Client: The target is a DUF924 domain-containing protein: MSDVIERVLGFWFLPPEKTDADAAREIWFTSDPEFDCEVAERFMADYKKARRCRYDDLGQTAIGSVVLVIMLDQFPRNLFRGSAQAFATDARAREVADRALANGFDRELGTWQRMFLYLPFEHSEGFADQERSVALFTELGHAETLKYAISHRDIIQQFGRFPTRNAALGRINTAEERKFLKDFSEF
The starting nanobody, numbered sequentially along its chain, is: QVQLQESGGGLVQPGSSLRLSCAASGFDFSDYDMHWVRQAPGKGPEWVSSIFSILGAKNYATSVKGRFSISRDNPSKTLYLQMNSLRPEDSAVYYCAAGIFDPFFEGRLRLDYRGQGTQVTVSS

Folding the sequences together gives this model.
């Protein structure tokens, strides 16, 4: 087991021997600047290596594929909030996930590991990828995460893109997208 | 029609406790992430706490962590905020809000519905 696999798994999922409980973590579903700082402190160098294809051999195993997807899909969202850099490696994450699925690696994984392996398709602005995402989350059999996948698919079906990324990507909102983008800051 | 109706606010002294409730109707409550947001006079809205449909995950603003406790009861479609050790800076209108988790918000919380608010005033 490579050093980076152990460090990412221990950080992202917590060591199983210390927690017999649920592998899911509440922090995955929130936004927390202190957590973002911790990702940066521990893993910015590893992200740069992953971006430069220095960790591609991780894709040879089921668990290595999950770790590589987390580094390419999840870490940039913690590291680069509000920037186009948050999305820069999404296509690479989809490629890793696609190969893992072609090799049947998801069958070796637990529910939450499978969720992270599938998220690159949910994060795509491509409608075919969104249809694949809904199919994968349907097979996962977890009702709450399927609802999120359907919501993402519906957004792409409606707009052809994620309006929430427009500011970070320098894209001008349409009138319909401005209506959609109501959030906490606009109470 | 969707309704969120807050109650339980009032005027209290520093150090007191209050429990806010939010009665929800018109949507599938158990599918929604629920939030408390507060707004003091002359200030913008401030996120206070969230409880998510997935796992019942909870999160708190740093200013209230350890003093406030969020909870929900899906059968009664009710959201709660237990506020202990209240301080004058907690004075605000407290709003209940509902949204579905959207990881594409990029650190912004998308809210689909909100209530009318309940006033909390902490004053000696």
């Amino acid at each position: 087991m490579s050093d980076v696999i152990e460090r990412v798994l221990g950080f992202w999922f917590l060591p199983p021997e210390k927690t017999d409980a649920d592998a899911a973590r509440e922090i995955w579903f929130t936004s927390d600047p202190e957590f973002d700082c911790e990702v940066a402190e521990r893993f910015m160098a590893d992200y740069k290596k992953a971006r430069r294809c220095r960790y591609d051999d991780l894709g040879q195993t089921a668990i290595g594929s999950v770790v590589l997807v987390i580094m390419l899909d999840q870490f940039p969202r913690n590291l680069f909030r509000g920037s186009a850099q948050a999305f820069a490696t999404d296509a690479r994450a989809r490629e890793v996930a696609d190969r893992a699925l072609a090799n049947g690696f998801d069958r070796e994984l637990g529910t939450w590991q499978r969720m992270f392996l599938y998220l690159p398709f949910e994060h795509s602005e491509g409608f075919a990828d969104q249809e694949r995402s809904v199919a994968l989350f349907t097979e996962l059999g977890h009702a709450e995460t399927l609802k999120y996948a359907i919501s993402h698919r519906d957004i792409i079906q409606q707009f052809g893109r994620f309006p929430t990324r427009n500011a970070a990507l320098g894209r001008i909102n349409t009138a319909e997208e401005r209506k959609f983008l109501k959030d906490f800051s606009e109470f | 029609q969707v309704q969120l109706q807050e109650s339980g606010g009032g005027l209290v002294q520093p150090g007191s406790s209050l429990r806010l409730s939010c009665a929800a109707s018109g949507f599938d409550f158990s599918d929604y992430d629920m939030h408390w947001v507060r707004q003091a006079p002359g200030k913008g809205p401030e996120w206070v706490s969230s409880i998510f449909s997935i796992l019942g995950a909870k999160n708190y603003a740093t200013s209230v962590k350890g003093r406030f406790s969020i909870s929900r009861d899906n059968p009664s479609k009710t959201l709660y905020l237990q506020m202990n050790s209240l301080r004058p800076e907690d004075s605000a209108v407290y709003y209940c809000a509902a949204g579905i988790f959207d990881p594409f918000f990029e650190g912004r919380l998308r809210l689909d519905y909100r209530g009318q608010g309940t006033q909390v005033t902490v004053s000696s």

Consultant: Every structure and outcome here comes from computational prediction rather than measurement.

Client: The first trial is Ala97Met, at a CDR3 alanine that just grazes target Phe187. Is it beneficial, detrimental or neutral?

Consultant: Highly beneficial, by prediction, and it becomes the reference, the design that the next substitution builds on. Met97 has no stable target contact, but the pose shifts: binder Trp47 meets target Phe187, binder Ile100 meets target Lys147, and binder Asn59 hydrogen-bonds to the target's Phe29 backbone. Some packing on target Phe184 and Trp112 is lost. The longer side chain may act indirectly, by reseating the nanobody.

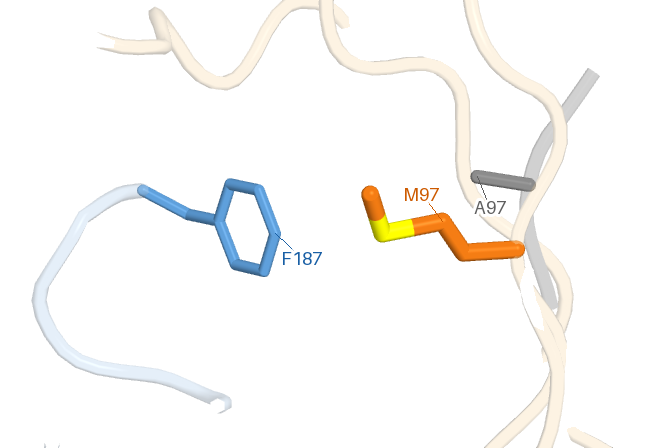
Ala97Met is shown with the old side chain in gray, the new one in orange and target Phe187 in blue. The close-ups each come from a single predicted structure, whose polar contacts are dashed; the text follows the consensus of the predictions, so the two can differ.

Client: In CDR2, Asn59 hydrogen-bonds to the backbone of target Phe29 and Ser31 and rests against Thr30. Is Asn59Trp expected to keep, gain or lose binding?

Consultant: Likely to lose a great deal. No reliable pose emerges. A bulky indole probably cannot replace a small amide that pairs closely with the target's backbone.

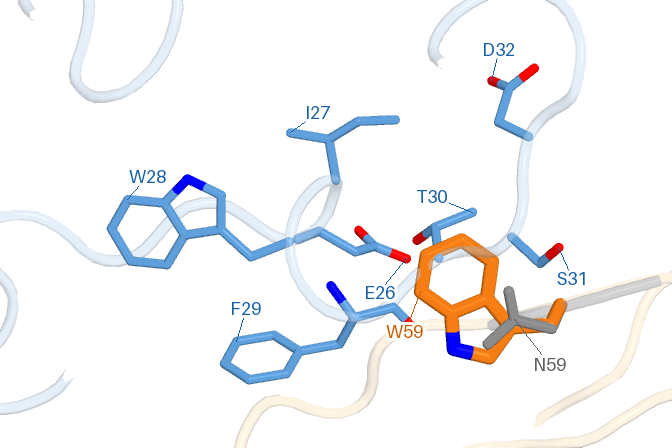
Asn59Trp is overlaid on the earlier pose, near target Phe29, Thr30 and Ser31.

Client: CDR2's Ile54 sits against target Phe29, Trp112, Glu144 and Tyr148, while CDR3's Gly107 brushes target Thr164 and Phe184. Hypothetically, would Ile54Phe with Gly107Arg make binding worse or better?

Consultant: Much worse in the prediction, which cannot place the binder with confidence. The ring may crowd its aromatic neighbours, or arginine may disturb a loop that needs glycine's flexibility. The pairing leaves the cause open.

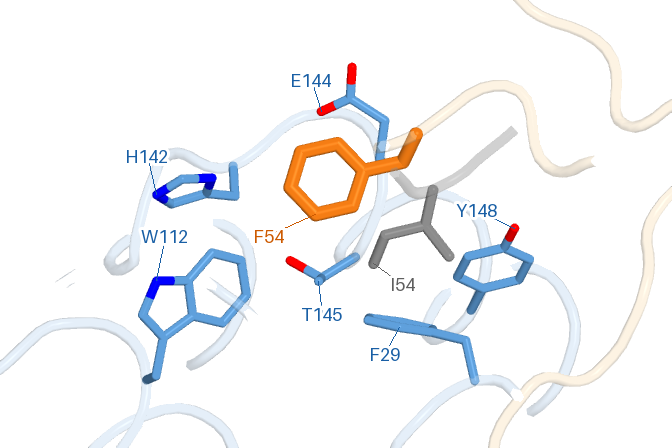
Ile54Phe is shown among target Phe29, Trp112, Glu144 and Tyr148.

Client: In CDR3, Ile100 lies against target Lys147 and Tyr148, and binder Phe105 has no lasting contact. Following Ile100Phe and Phe105Ile, how does the binder compare with the reference?

Consultant: It is predicted to bind far worse, and its placement becomes uncertain. A rigid ring at position 100 may fit less well than branched isoleucine, though the change at 105 could also upset the loop.

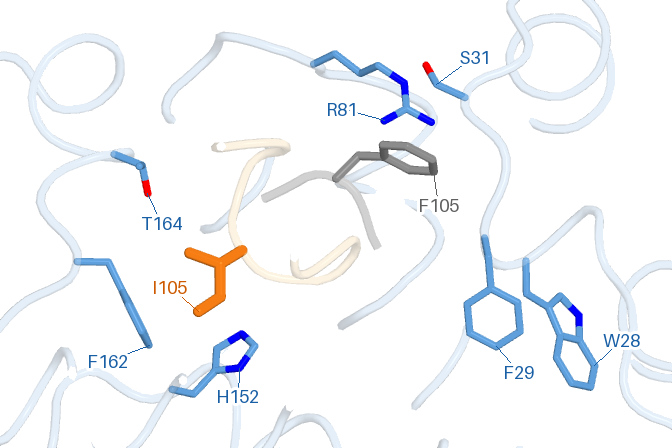
Phe105Ile is overlaid on the earlier pose, near target Phe29, Ser31, Arg81 and Thr164.

Client: Which label suits Ile54His alone, at the isoleucine that touches target Phe29, Trp112, Glu144 and Tyr148: beneficial, detrimental or neutral?

Consultant: Detrimental, as modelled. His54 keeps target Glu144 but loses all three aromatic partners. Binder Ser53 gains a hydrogen bond to that glutamate, while binder Asp33 comes close to its like charge. The more polar histidine seems a poor substitute for isoleucine's hydrophobic fit.

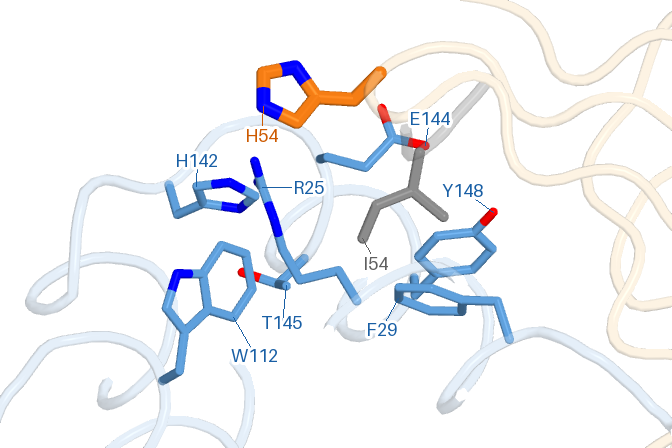
Ile54His is shown with target Phe29, Trp112, Glu144 and Tyr148.

Client: CDR3's Pro103 nestles against target Phe29 and Tyr148. Should Pro103Ala keep, gain or lose binding?

Consultant: It is expected to lose heavily, with no dependable pose. Proline both offers a nonpolar ring to aromatic side chains and restrains the backbone, so alanine probably gives up packing and loop shape together.

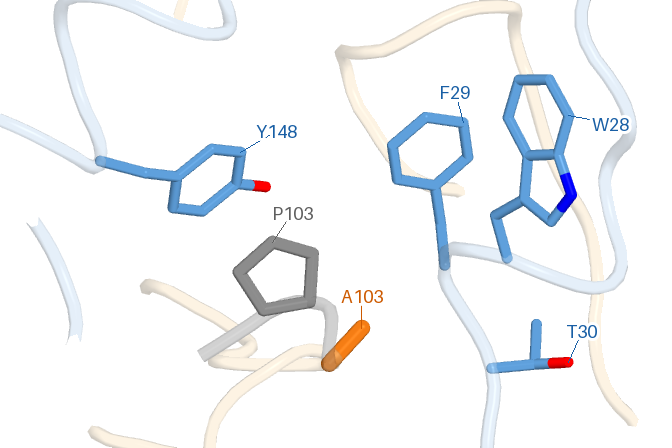
Pro103Ala is shown beside target Trp28, Phe29, Thr30 and Tyr148.

Client: CDR2's Ser53 hydrogen-bonds to target Lys147, next to binder Ile54 in its aromatic patch. Would Ser53Val with Ile54Tyr make the binder worse or better?

Consultant: Far worse, by prediction, and the complex has no trustworthy arrangement. Valine lacks the hydroxyl for that hydrogen bond, and tyrosine may be too large for the patch. Either could be responsible.

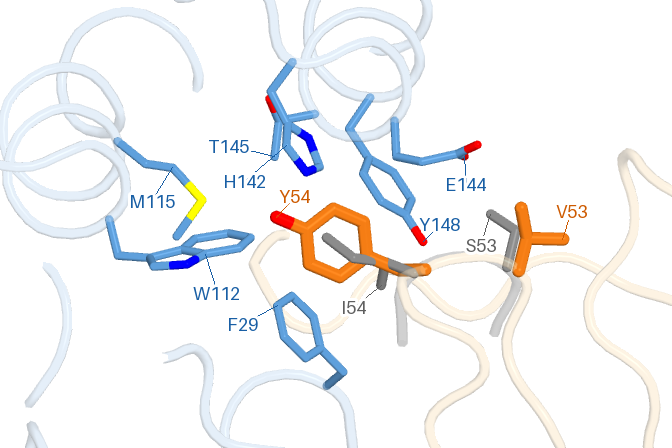
Ile54Tyr and Ser53Val are shown near target Phe29, Trp112, Glu144 and Tyr148.

Client: In CDR1, Asp33 touches target Tyr148 and hydrogen-bonds to it. After Asp33Phe, how does binding compare with the reference?

Consultant: It is computed to be much weaker, without a settled pose. Phenylalanine cannot take over the carboxylate's hydrogen bond, and its bulk probably intrudes on a tyrosine already surrounded by binder side chains.

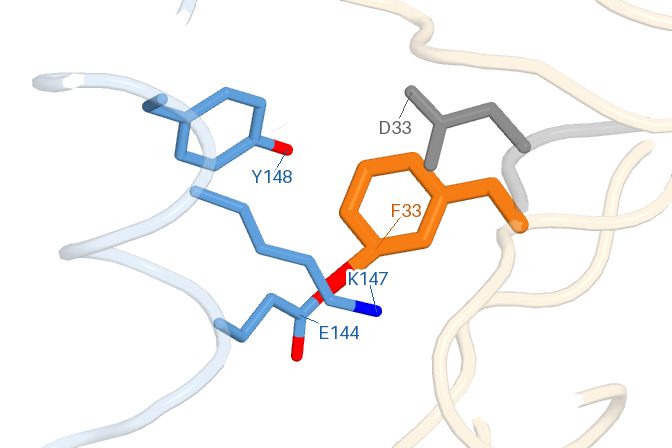
Asp33Phe is shown with target Glu144, Lys147 and Tyr148.

Client: CDR2's Phe52 leans on target Phe29. Is Phe52Leu beneficial, detrimental or neutral?

Consultant: Beneficial in the prediction, so Leu52 joins Met97 in the reference. Leucine only skims target Phe29 and Tyr148. Binder Pro45 picks up target Phe184, while binder Phe104 leaves target Met115. A smaller side chain may let its neighbours settle, but the contacts do not clearly explain the gain.

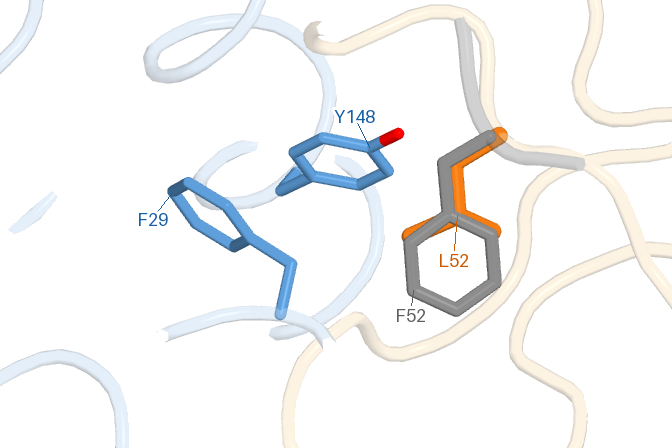
Phe52Leu is shown beside target Phe29 and Tyr148.

Client: Binder Asp33 and Ser53 hydrogen-bond to target Tyr148 and Lys147, respectively. Is a variant with Asp33Met and Ser53Tyr expected to keep, gain or lose binding?

Consultant: A large loss is expected, and no convincing pose remains. Both substitutions replace a short polar group with something bulkier, which plausibly disrupts the hydrogen bonds to this target helix. Their shares cannot be separated.

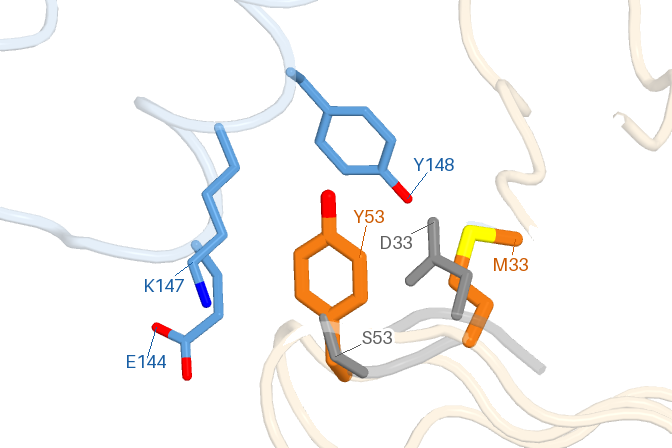
Ser53Tyr and Asp33Met are shown with target Glu144, Lys147 and Tyr148.

Client: CDR3's Leu109 rests on target Ser151 and His152. Would Leu109Asn make binding worse or better?

Consultant: Worse, as predicted. Asn109 leaves that helix and touches target Phe184 instead. Binder Pro45 loses its contact with that phenylalanine, and binder Glu106 gains one with target His123. Although serine and histidine are polar, the surface they form appears to suit a nonpolar leucine better than an amide.

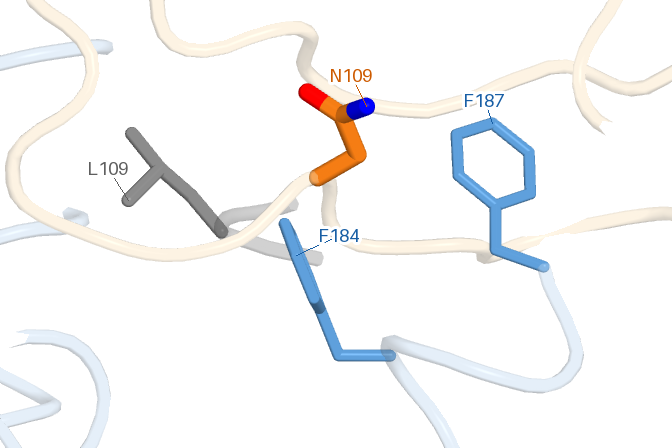
Leu109Asn is shown near target Phe184 and Phe187, with the old binder overlaid on the new pose.

Client: CDR2's Ala57 touches target Phe29. Following Ala57Tyr, how does the binder compare with the reference?

Consultant: Its predicted binding is far worse. Tyr57 reaches target Arg25 and Glu26 as well as Phe29, and binder Leu52 and Phe104 gain packing too. However, binder Leu55 loses target Ala24 and Phe29, and binder Pro45 loses target Phe184. The large ring may displace neighbours whose fit matters more than the added contacts.

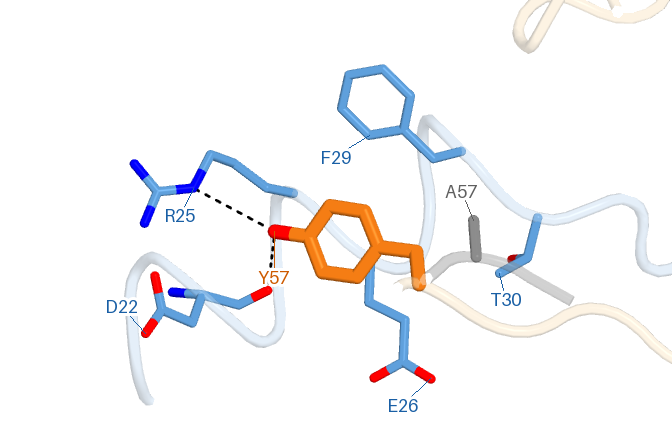
Ala57Tyr is shown with target Arg25, Glu26 and Phe29.

Client: In CDR3, Phe105 now lies against target Thr30 and Ser31. Binder Arg108 touches target Phe180, hydrogen-bonds to its backbone and forms a salt bridge with target Asp183. Is Phe105Asn with Arg108Leu beneficial, detrimental or neutral?

Consultant: Beneficial, by prediction, and both enter the reference. Asn105 keeps target Ser31, Leu108 exchanges arginine's contacts for target Phe184, and binder Leu55 gains target Arg25. Leucine against an aromatic ring may be worth more than a salt bridge that competes with water, and asparagine may suit the polar target loop. Neither substitution can be credited alone.

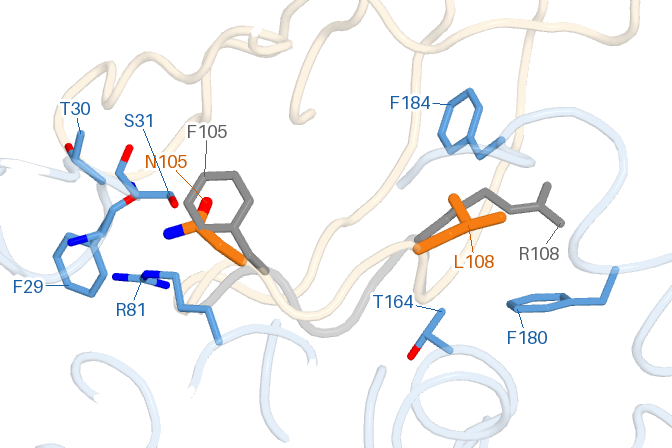
Arg108Leu and Phe105Asn are shown with target Thr30, Ser31, Phe180 and Phe184.

Client: Binder Leu52 grazes target Phe29 and Tyr148, while binder Ile54 presses against both and against target Trp112. With Leu52Phe and Ile54Val, is binding likely to be kept, gained or lost?

Consultant: A steep loss is predicted. The restored Phe52 makes the same faint contacts as leucine. Val54 touches target Phe29 and Glu144 but no longer Trp112 or Tyr148. Binder Ser53 loses a hydrogen bond to target Tyr148, and binder Asp102 approaches the like charge of target Glu122. Valine may be too short to span the patch, although phenylalanine at 52 also fares worse than leucine in the earlier comparison.

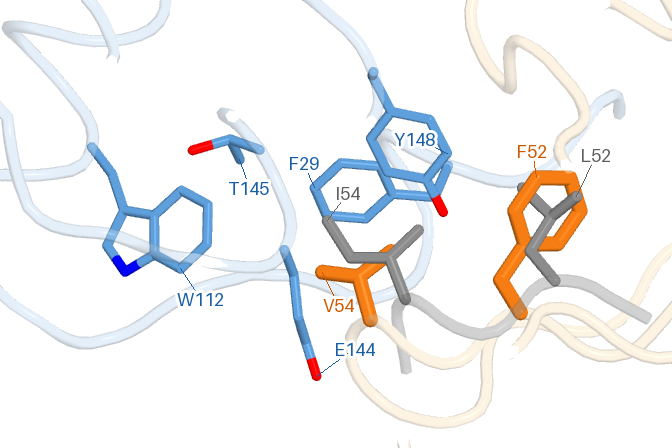
Ile54Val and Leu52Phe are shown among target Phe29, Trp112, Glu144 and Tyr148.

Client: Binder Ile100 covers target Lys147, Tyr148 and Ser151, and binder Leu109 covers target Ser151 and His152. Hypothetically, would Ile100Tyr with Leu109Ser be worse or better?

Consultant: Much worse, as modelled. Tyr100 leaves target Lys147 and hydrogen-bonds to His152, while Ser109 comes off the helix and only brushes target Thr164 and Phe180. Binder Phe104 trades target Phe116 for His123. The new hydrogen bond apparently cannot repay the lost aliphatic packing, though either substitution could dominate.

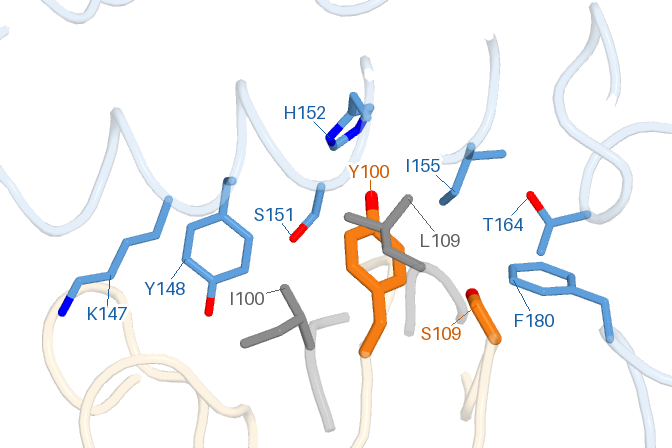
Ile100Tyr and Leu109Ser are shown with target Lys147, Tyr148, Ser151 and His152.

Client: Which design comes out best overall?

Consultant: The one carrying Phe52Leu, Ala97Met, Phe105Asn and Arg108Leu. It has a confidently modelled interface and is predicted to bind far better than the start. Its sequence is: QVQLQESGGGLVQPGSSLRLSCAASGFDFSDYDMHWVRQAPGKGPEWVSSILSILGAKNYATSVKGRFSISRDNPSKTLYLQMNSLRPEDSAVYYCMAGIFDPFNEGLLRLDYRGQGTQVTVSS

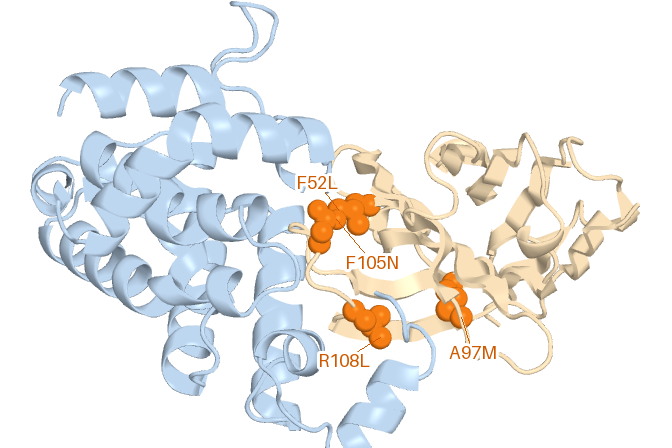
The final complex is shown with the target in pale blue, the binder in pale orange and the side chains that differ from the start as orange spheres.

Client: What does this target want from a binder?

Consultant: The predictions favor closely fitted nonpolar side chains. Binder Ile54 and Pro103 sit against target Phe29 and Tyr148, and binder Ile100 and Leu109 cover the target helix from Lys147 to His152. Binder Phe104 reaches target Phe29, Gln74, Phe116 and Leu119. In the final model, binder Val37, Met97, Phe101 and Leu108 gather around target Phe184, and leucine is preferred to phenylalanine at binder position 52.

Around that packing, they favor short polar side chains: binder Asp33 and Ser53 for hydrogen bonds to the helix bearing target Tyr148, and binder Asn59 for the backbone of target Phe29 and Ser31. Binder Glu106 adds salt bridges to target Arg77 and Arg165, though no trial tests it.

They disfavor large rings at binder positions 33, 57 and 59, more polar replacements at 54 and 109, and loss of the proline at 103. Larger aromatics at 54 and 100 also look unfavorable, though that evidence comes only from paired substitutions.